# An antibody Fv against an acidic face of ribosomal protein eS6

The surface covered by this antibody was a glutamate-rich patch of short helices, strands and loops on small ribosomal subunit protein eS6 from Methanococcus maripaludis. All structures and outcomes here were computed predictions, not measurements.

Target: MAFKVVVSDTKTGKSYQFETESTALIGKKIGDEISGSVVELEGYKLKITGGSDKCGFAMRHDIHGAMKMRVLLKEGPGYNVKEKGLRRRKSLRGNTISKDVTLINTKVVEYGSAPLGGEPESTE

Starting design: VH: QITLKESGPTLVKPTQTLTLTCTFSGFSLDTMGIGVSWIRQPPGKALEWLALIYRKDRKVNNPSLKSRLTVTKDTSKNQVVLTMTNMDPVDTATYYCARFGLPLAFDYWGQGTLVTVSS VL: DIQMTQSPSSLSTSVGDRVTITCRASQGVNNYLAWYQQKPGKAPKLLIYEASSLESGVASRFSGSGSGTDFTFTISSLQPEDVATYFCQQSDGLPYTFGQGTKLEIK

Co-folded model of the target and the binder:
Amino acid sequence: MAFKVVVSDTKTGKSYQFETESTALIGKKIGDEISGSVVELEGYKLKITGGSDKCGFAMRHDIHGAMKMRVLLKEGPGYNVKEKGLRRRKSLRGNTISKDVTLINTKVVEYGSAPLGGEPESTE
Amino acid sequence: QITLKESGPTLVKPTQTLTLTCTFSGFSLDTMGIGVSWIRQPPGKALEWLALIYRKDRKVNNPSLKSRLTVTKDTSKNQVVLTMTNMDPVDTATYYCARFGLPLAFDYWGQGTLVTVSS
Amino acid sequence: DIQMTQSPSSLSTSVGDRVTITCRASQGVNNYLAWYQQKPGKAPKLLIYEASSLESGVASRFSGSGSGTDFTFTISSLQPEDVATYFCQQSDGLPYTFGQGTKLEIK
């Protein structure tokens, strides 16, 4: 299983994409800090900010677990329940990384010595 | 089958430069997340991590030895080379090269080579 | 540097006994902790990675647990071939560091 890991550099505003098969990501949640070693960024610490699964469903920090769930929504992005009694189900993914997650968004919280401009993408 | 083997001098005088070569087979340093590391063990003491090198010359040295260490690679020969300057008797140790894998651990080790630093 | 402190420093016990070795990190290392076996004159052999995952080809009597700062390595039933020194190692922060080791012997 391969994960695409997006690393956002808060100092420059740029993002870099890496690919990893590291199992060290499985079980981590949105908000967790992880070692940059999983993408060859030795000395870096990264904070998980989000992600998406094979089907494109986004992870939610406020939904616990590793599974995709159908939930009833009152309000949320792209959904507005102003009519009395109107609700709809929407598929959302929990906050925990599993093998079904394909994209993991992170930001740098501690910098290592190597520049972020390594493989596969450096600057735009 | 994955193997690693250390080669180089076994006796070095104080102040000399040590050069050790790790020759490996069964894997490539062109693989994302696979690196080769140098680790030493003084007689009867704990292991000490020295350096790690990945593909594309991504590398890092132990900060306590940073000015003394250089690690390089030759991907076409499946070799990684450690150079350590200004050797001292306290640097006497068995030197290992080891593969650092994606589980963030050293999964394959060479047999080690004892390097003695003395007059 | 992150100091890794093992306990006990040596242990002598009988075949079939349960063996427990602990490792304490001076700061949290998440689950980025490995356990190695080293026999005299040999290189270390990886047994456990990510605190609790068993390396391929390693006997199921070996196990690990813990996270953060406190980790435990267990041999459920000691075998004669398990006489060795055991080390923990963290890979969360640079420099990567190893415990001093626990020498395991059979009475």
């Amino acid at each position: 299983m391969a994960f695409k890991v997006v690393v956002s550099d808060t100092k420059t505003g740029k993002s870099y994409q890496f690919e990893t098969e590291s199992t060290a990501l499985i079980g981590k949640k949105i908000g967790d800090e992880i070692s940059g070693s999983v993408v060859e960024l030795e000395g870096y610490k990264l904070k998980i900010t989000g992600g998406s699964d094979k089907c494109g469903f986004a992870m939610r920090h406020d939904i616990h677990g590793a599974m995709k769930m159908r939930v009833l929504l009152k309000e949320g992005p792209g959904y507005n329940v102003k009519e009395k009694g109107l609700r709809r189900r929407k598929s959302l993914r929990g906050n925990t990384i599993s093998k079904d997650v394909t994209l993991i968004n992170t930001k740098v919280v501690e910098y290592g010595s190597a520049p972020l401009g390594g493989e596969p993408e450096s600057t735009e | 089958q994955i193997t690693l083997k250390e080669s180089g001098p076994t006796l070095v005088k104080p102040t000399q430069t040590l050069t050790l070569t790790c020759t490996f087979s069964g894997f490539s340093l062109d693989t994302m997340g696979i690196g080769v590391s140098w680790i030493r063990q003084p007689p009867g003491k704990a292991l000490e991590w020295l350096a790690l090198i990945y593909r594309k010359d991504r590398k890092v040295n132990n900060p306590s030895l940073k000015s003394r260490l250089t690690v390089t690679k030759d991907t076409s020969k499946n070799q990684v080379v450690l150079t350590m300057t200004n050797m001292d008797p306290v640097d006497t140790a068995t030197y290992y090269c080891a593969r650092f894998g994606l589980p963030l651990a050293f999964d394959y080790w060479g047999q080690g080579t004892l390097v003695t630093v003395s007059s | 540097d992150i100091q890794m402190t093992q306990s006990p420093s040596s242990l002598s016990t009988s075949v079939g006994d349960r063996v427990t070795i602990t490792c304490r990190a001076s700061q949290g290392v998440n689950n980025y902790l490995a356990w190695y076996q080293q026999k005299p004159g040999k290189a270390p052999k990886l047994l456990i990675y990510e605190a609790s995952s068993l390396e391929s080809g390693v006997a199921s009597r070996f196990s690990g647990s813990g996270s953060g700062t406190d980790f435990t390595f267990t041999i459920s039933s000691l075998q004669p071939e398990d006489v060795a020194t055991y080390f923990c190692q963290q890979s969360d922060g640079l420099p990567y560091t190893f415990g001093q080791g626990t020498k395991l012997e059979i009475k």

Numbering is sequential along each chain. Each round began from the best design so far.

## The edges and centre of the patch

Round 1 changed light-chain Tyr32 to Asn and Tyr96 to Trp. Tyr32 had rested against target Lys28 and Ser35, while Tyr96 hydrogen-bonded to target Ser37 and Glu42. The pair ranked about the same and was not kept. Asn32 only grazed Ser35, and Trp96 lay against Glu42 without either bond. New heavy-chain salt bridges to target Glu121 may have compensated.

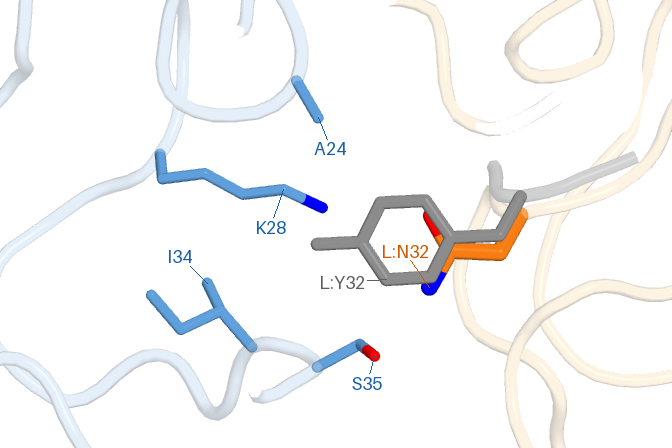
Light-chain Tyr32 to Asn near target Lys28 and Ser35, with the old side chain gray, the new one orange and target residues blue. Each close-up shows one of several predicted models, with close polar atoms joined by dashes; some don't hold up in repeat predictions, and the text doesn't count them.

Round 2 changed heavy-chain Lys56 to Gly and Leu102 to Tyr. Lys56 had paired with target Glu119, and Leu102 had touched target Glu21 and Ser22. The calculation disfavored the variant. The complex could not be modelled reliably, so neither replacement could be singled out.

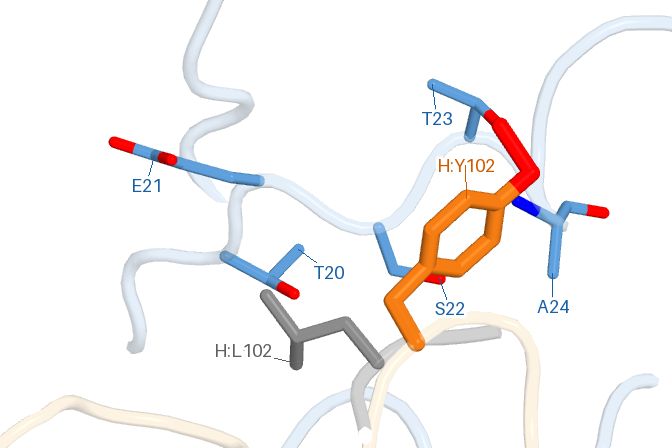
Heavy-chain Leu102 to Tyr near target Glu21 and Ser22.

Round 3 tried heavy-chain Met32 to Phe, where methionine had contacted target Glu19, Val39 and Glu40. It probably ranked worse and was dropped. A rigid ring may fit less easily here, but the structure was too uncertain to tell.

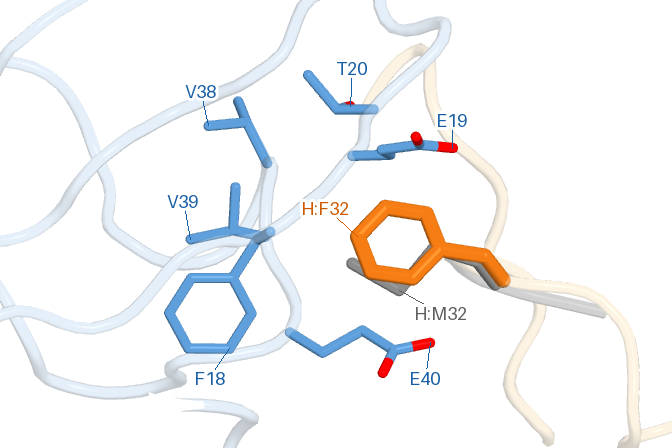
Heavy-chain Met32 to Phe near target Glu19, Val39 and Glu40.

## Around target Glu42 and Lys45

Round 4 combined heavy-chain Tyr54 to Arg with light-chain Asp92 to Phe. Tyr54 had lain against target Glu40 and Glu42, hydrogen-bonding to the latter, and Asp92 had formed a salt bridge with target Lys45. The variant was predicted to bind far more tightly and became the best design so far.

Arg54, in CDR-H2, still touched both glutamates and now made a salt bridge with Glu42. Phe92, in CDR-L3, covered target Glu33, Ile34 and Lys45. Either a positive charge beside two carboxylates or the broader packing could have helped, and this round alone could not separate them.

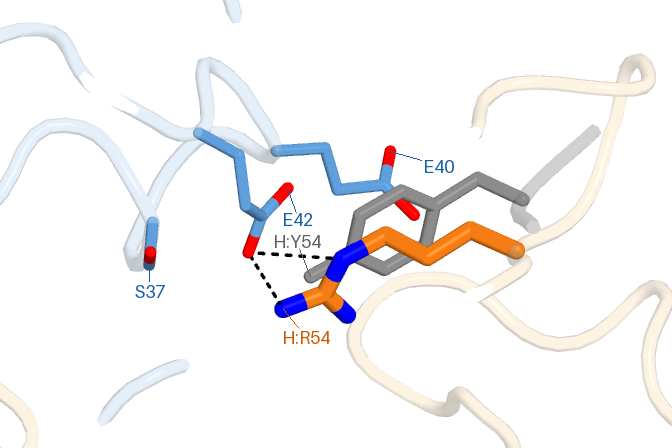
Heavy-chain Tyr54 to Arg near target Ser37, Glu40 and Glu42.

Round 5 changed light-chain Leu94 to Asp, where leucine had leaned on target Glu42 and Gly43. It ranked worse, and leucine stayed. Aspartate hardly reached either residue, although nearby light-chain backbone gained hydrogen bonds to target Ser35. Lost packing and a negative charge facing Glu42 were the likely costs.

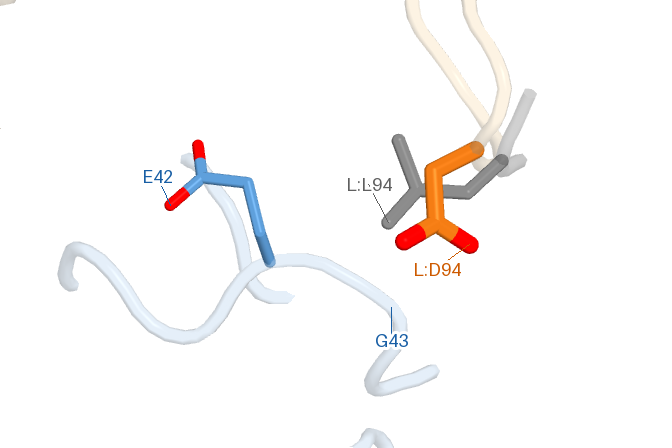
Light-chain Leu94 to Asp near target Glu42 and Gly43.

Round 6 reverted light-chain Phe92 to Asp, taking the ring off target Glu33, Ile34 and Lys45. The ranking was essentially unchanged, and Phe92 stayed. Aspartate restored the Lys45 salt bridge, apparently a fair exchange. Since this variant differed from the start only by heavy-chain Arg54, that residue evidently supplied most of the earlier gain.

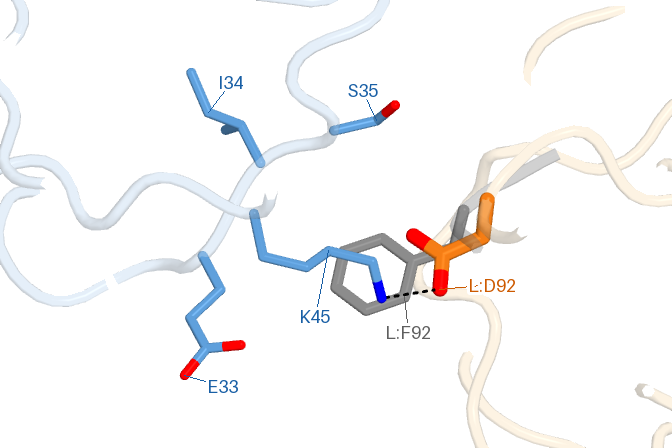
Light-chain Phe92 to Asp near target Glu33, Ile34 and Lys45.

## Around target Ser35 and Glu40

Round 7 tried light-chain Tyr32 to Asp. This CDR-L1 tyrosine had contacted target Lys28, Ile34 and Ser35, with a hydrogen bond to the Ser35 backbone. The variant scored about level and was set aside. Aspartate merely brushed Ser35, suggesting that the ring contributed less than its contacts implied.

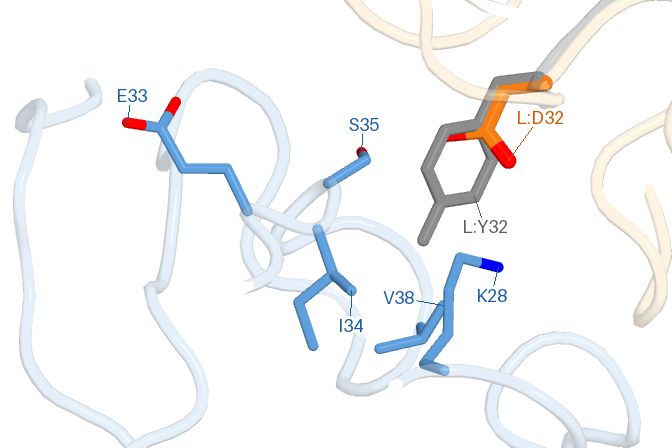
Light-chain Tyr32 to Asp near target Lys28, Ile34 and Ser35.

Round 8 paired heavy-chain Arg55 to Tyr with light-chain Gln27 to Trp. Arg55 had lain along target Glu40 in a salt bridge, whereas Gln27 had no consistent target contact. The design was predicted to bind far more weakly. Tyr55 scarcely met Glu40, and Trp27 remained off the interface. Losing the charge pair was the likelier cause, though the replacements were not separated.

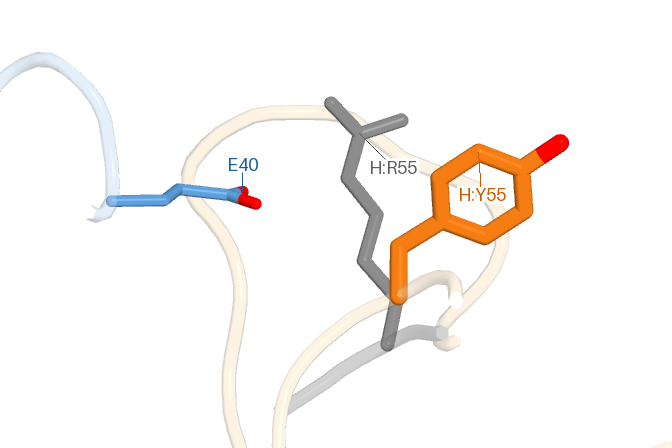
Heavy-chain Arg55 to Tyr near target Glu40.

Round 9 changed heavy-chain Met32 to Phe and Arg54 to Tyr. Met32 had by then settled against target Thr20 and Glu40, and Arg54 held its salt bridge to target Glu42. The pair ranked far worse. Phe32 reached target Glu19 and Val39 as well, but Tyr54 offered a neutral hydrogen bond in place of the bridge. The lost charge probably mattered, and the phenylalanine may have added its own penalty.

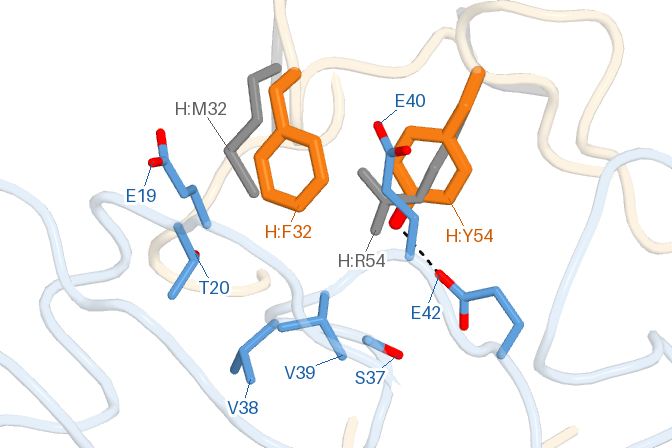
Heavy-chain Met32 to Phe and Arg54 to Tyr near target Glu19, Thr20, Glu40 and Glu42.

Round 10 combined heavy-chain Val60 to Ala with light-chain Tyr32 to Asn. Valine had touched target Glu42, and tyrosine had covered target Lys28, Ile34 and Ser35. The variant scored slightly above the best design so far, and both replacements were carried forward. Ala60 still reached Glu42, Asn32 made no lasting contact, and heavy-chain Arg58 settled against target Glu40. Smaller side chains may have eased the fit, but the contacts gave no clear explanation.

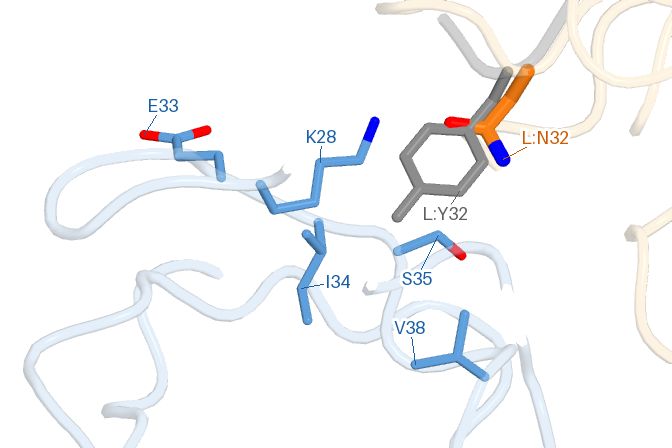
Light-chain Tyr32 to Asn near target Lys28, Ile34 and Ser35.

## The CDR-H2 and CDR-H1 loops

Round 11 changed heavy-chain Lys56 to Asn, at a position that no longer held a steady target contact. The calculation showed no real preference, so lysine stayed. Asparagine found no partner either, suggesting that an unpaired positive charge added little even near this acidic surface.

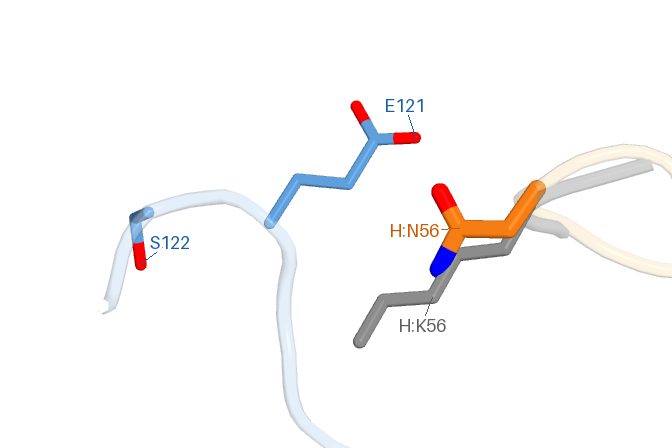
Heavy-chain Lys56 to Asn near target Glu121 and Ser122.

Round 12 tried heavy-chain Arg55 to Lys, where arginine had both packed against target Glu40 and paired with its charge. It scored below the best design so far. Lysine kept the salt bridge but lost the packing, and heavy-chain Met32 and Arg58 also stopped packing against Glu40. Arginine's broad, flat guanidinium group apparently provided a fit that charge alone could not.

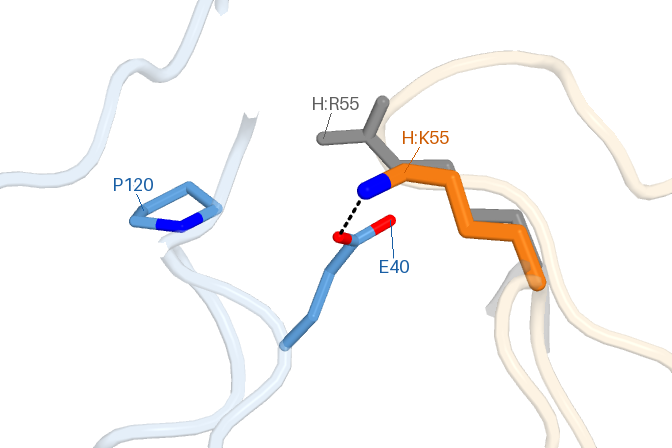
Heavy-chain Arg55 to Lys near target Glu40 and Pro120.

Round 13 changed heavy-chain Met32 to Asn, where methionine had rested on target Thr20 and Glu40. The calculation slightly favored it, and it was kept. Asparagine traded those contacts for a hydrogen bond to the backbone of target Glu19. A small amide may suit this accessible stretch of strand better than a larger nonpolar group.

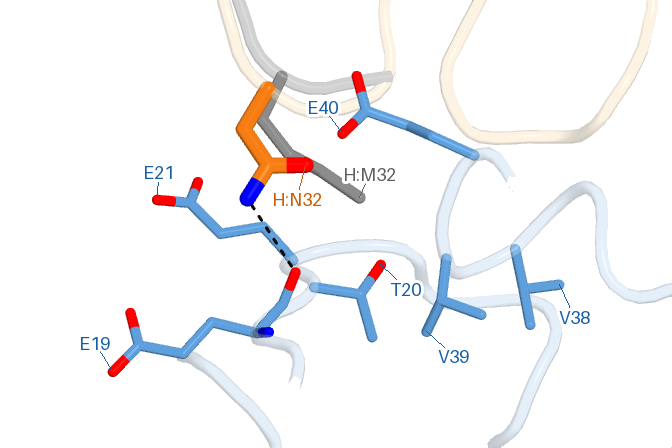
Heavy-chain Met32 to Asn near target Glu19, Thr20 and Glu40.

## Target Glu42 and the light-chain rim

Round 14 tried light-chain Tyr96 to Asn, where tyrosine had hydrogen-bonded to target Ser37 and Glu42. It ranked about equal and was not adopted. The shorter asparagine reached neither partner. Those bonds may have added little net benefit, since water can satisfy the same groups.

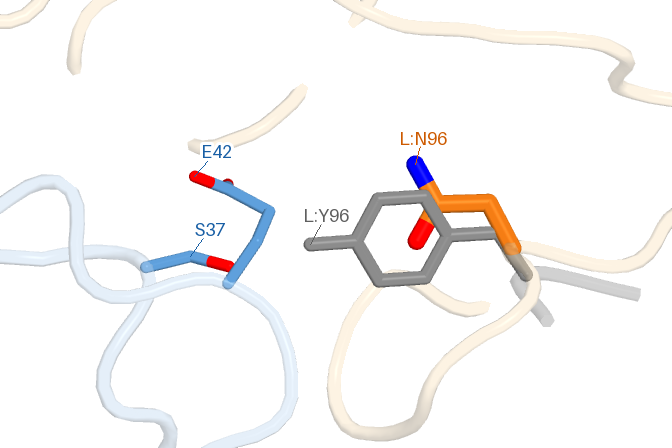
Light-chain Tyr96 to Asn near target Ser37 and Glu42.

Round 15 changed heavy-chain Arg54 to Tyr alone. Arginine had spanned target Glu40 and Glu42, forming a salt bridge with the latter. The calculation strongly disfavored the replacement. Tyrosine still touched both glutamates and hydrogen-bonded to Glu42, which pointed to the charge pair as the important difference.

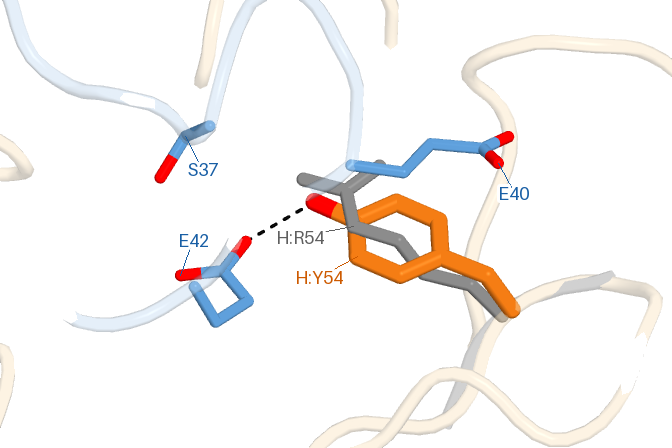
Heavy-chain Arg54 to Tyr near target Ser37, Glu40 and Glu42.

Round 16 changed light-chain Asn30 to Val and Phe92 to Asp. Asn30 had hydrogen-bonded to the backbone of target Glu33, and Phe92 had covered target Glu33, Ile34 and Lys45. The variant scored about the same and was not kept. Val30 only skimmed target Lys28 and Glu33, while Asp92 regained the Lys45 salt bridge. This rim seemed to tolerate quite different chemistries.

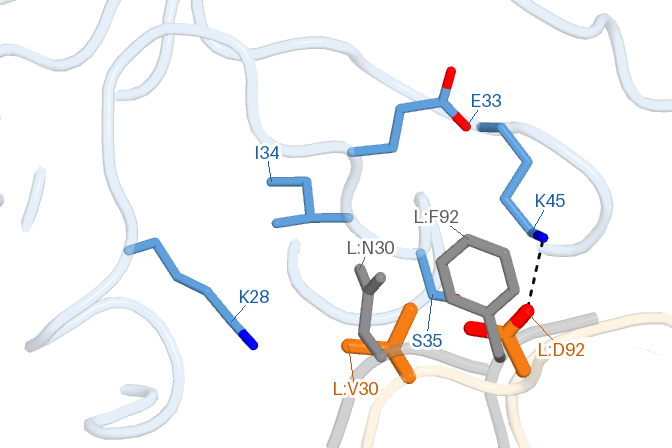
Light-chain Asn30 to Val and Phe92 to Asp near target Lys28, Glu33, Ile34 and Lys45.

## The whole interface

The best design overall came from round 13. It carried heavy-chain Asn32, Arg54 and Ala60 with light-chain Asn32 and Phe92. It ranked far better than the start, and its interface was predicted with moderate confidence.

Final design: VH: QITLKESGPTLVKPTQTLTLTCTFSGFSLDTNGIGVSWIRQPPGKALEWLALIRRKDRKANNPSLKSRLTVTKDTSKNQVVLTMTNMDPVDTATYYCARFGLPLAFDYWGQGTLVTVSS VL: DIQMTQSPSSLSTSVGDRVTITCRASQGVNNNLAWYQQKPGKAPKLLIYEASSLESGVASRFSGSGSGTDFTFTISSLQPEDVATYFCQQSFGLPYTFGQGTKLEIK

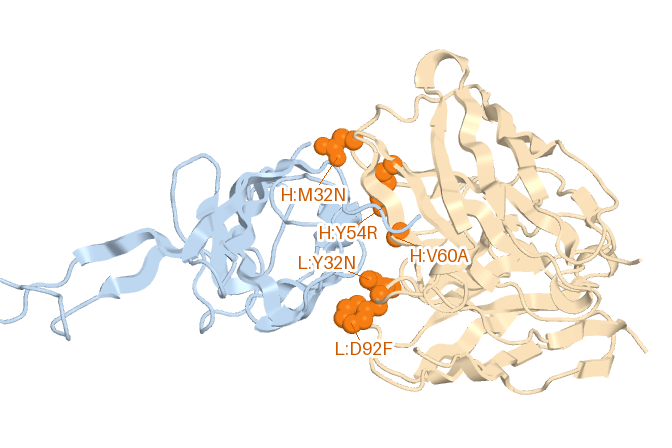
The final complex, with the target pale blue, the binder pale orange and side chains that differ from the start as orange spheres.

Above all, the predictions favored arginines at heavy-chain 54 and 55, paired with target Glu42 and Glu40 respectively. They also favored keeping nonpolar light-chain Leu94 against target Glu42 and Gly43 and, slightly, a small hydrogen-bonding side chain at heavy-chain 32. Heavy-chain Ala60 and light-chain Asn32 gave a slight gain as a pair. Light-chain positions 30, 32, 92 and 96 tolerated the replacements tried, as heavy-chain 56 tolerated asparagine.

The predictions argued against tyrosine at heavy-chain 54, lysine and probably tyrosine at heavy-chain 55, aspartate at light-chain 94, and probably phenylalanine at heavy-chain 32.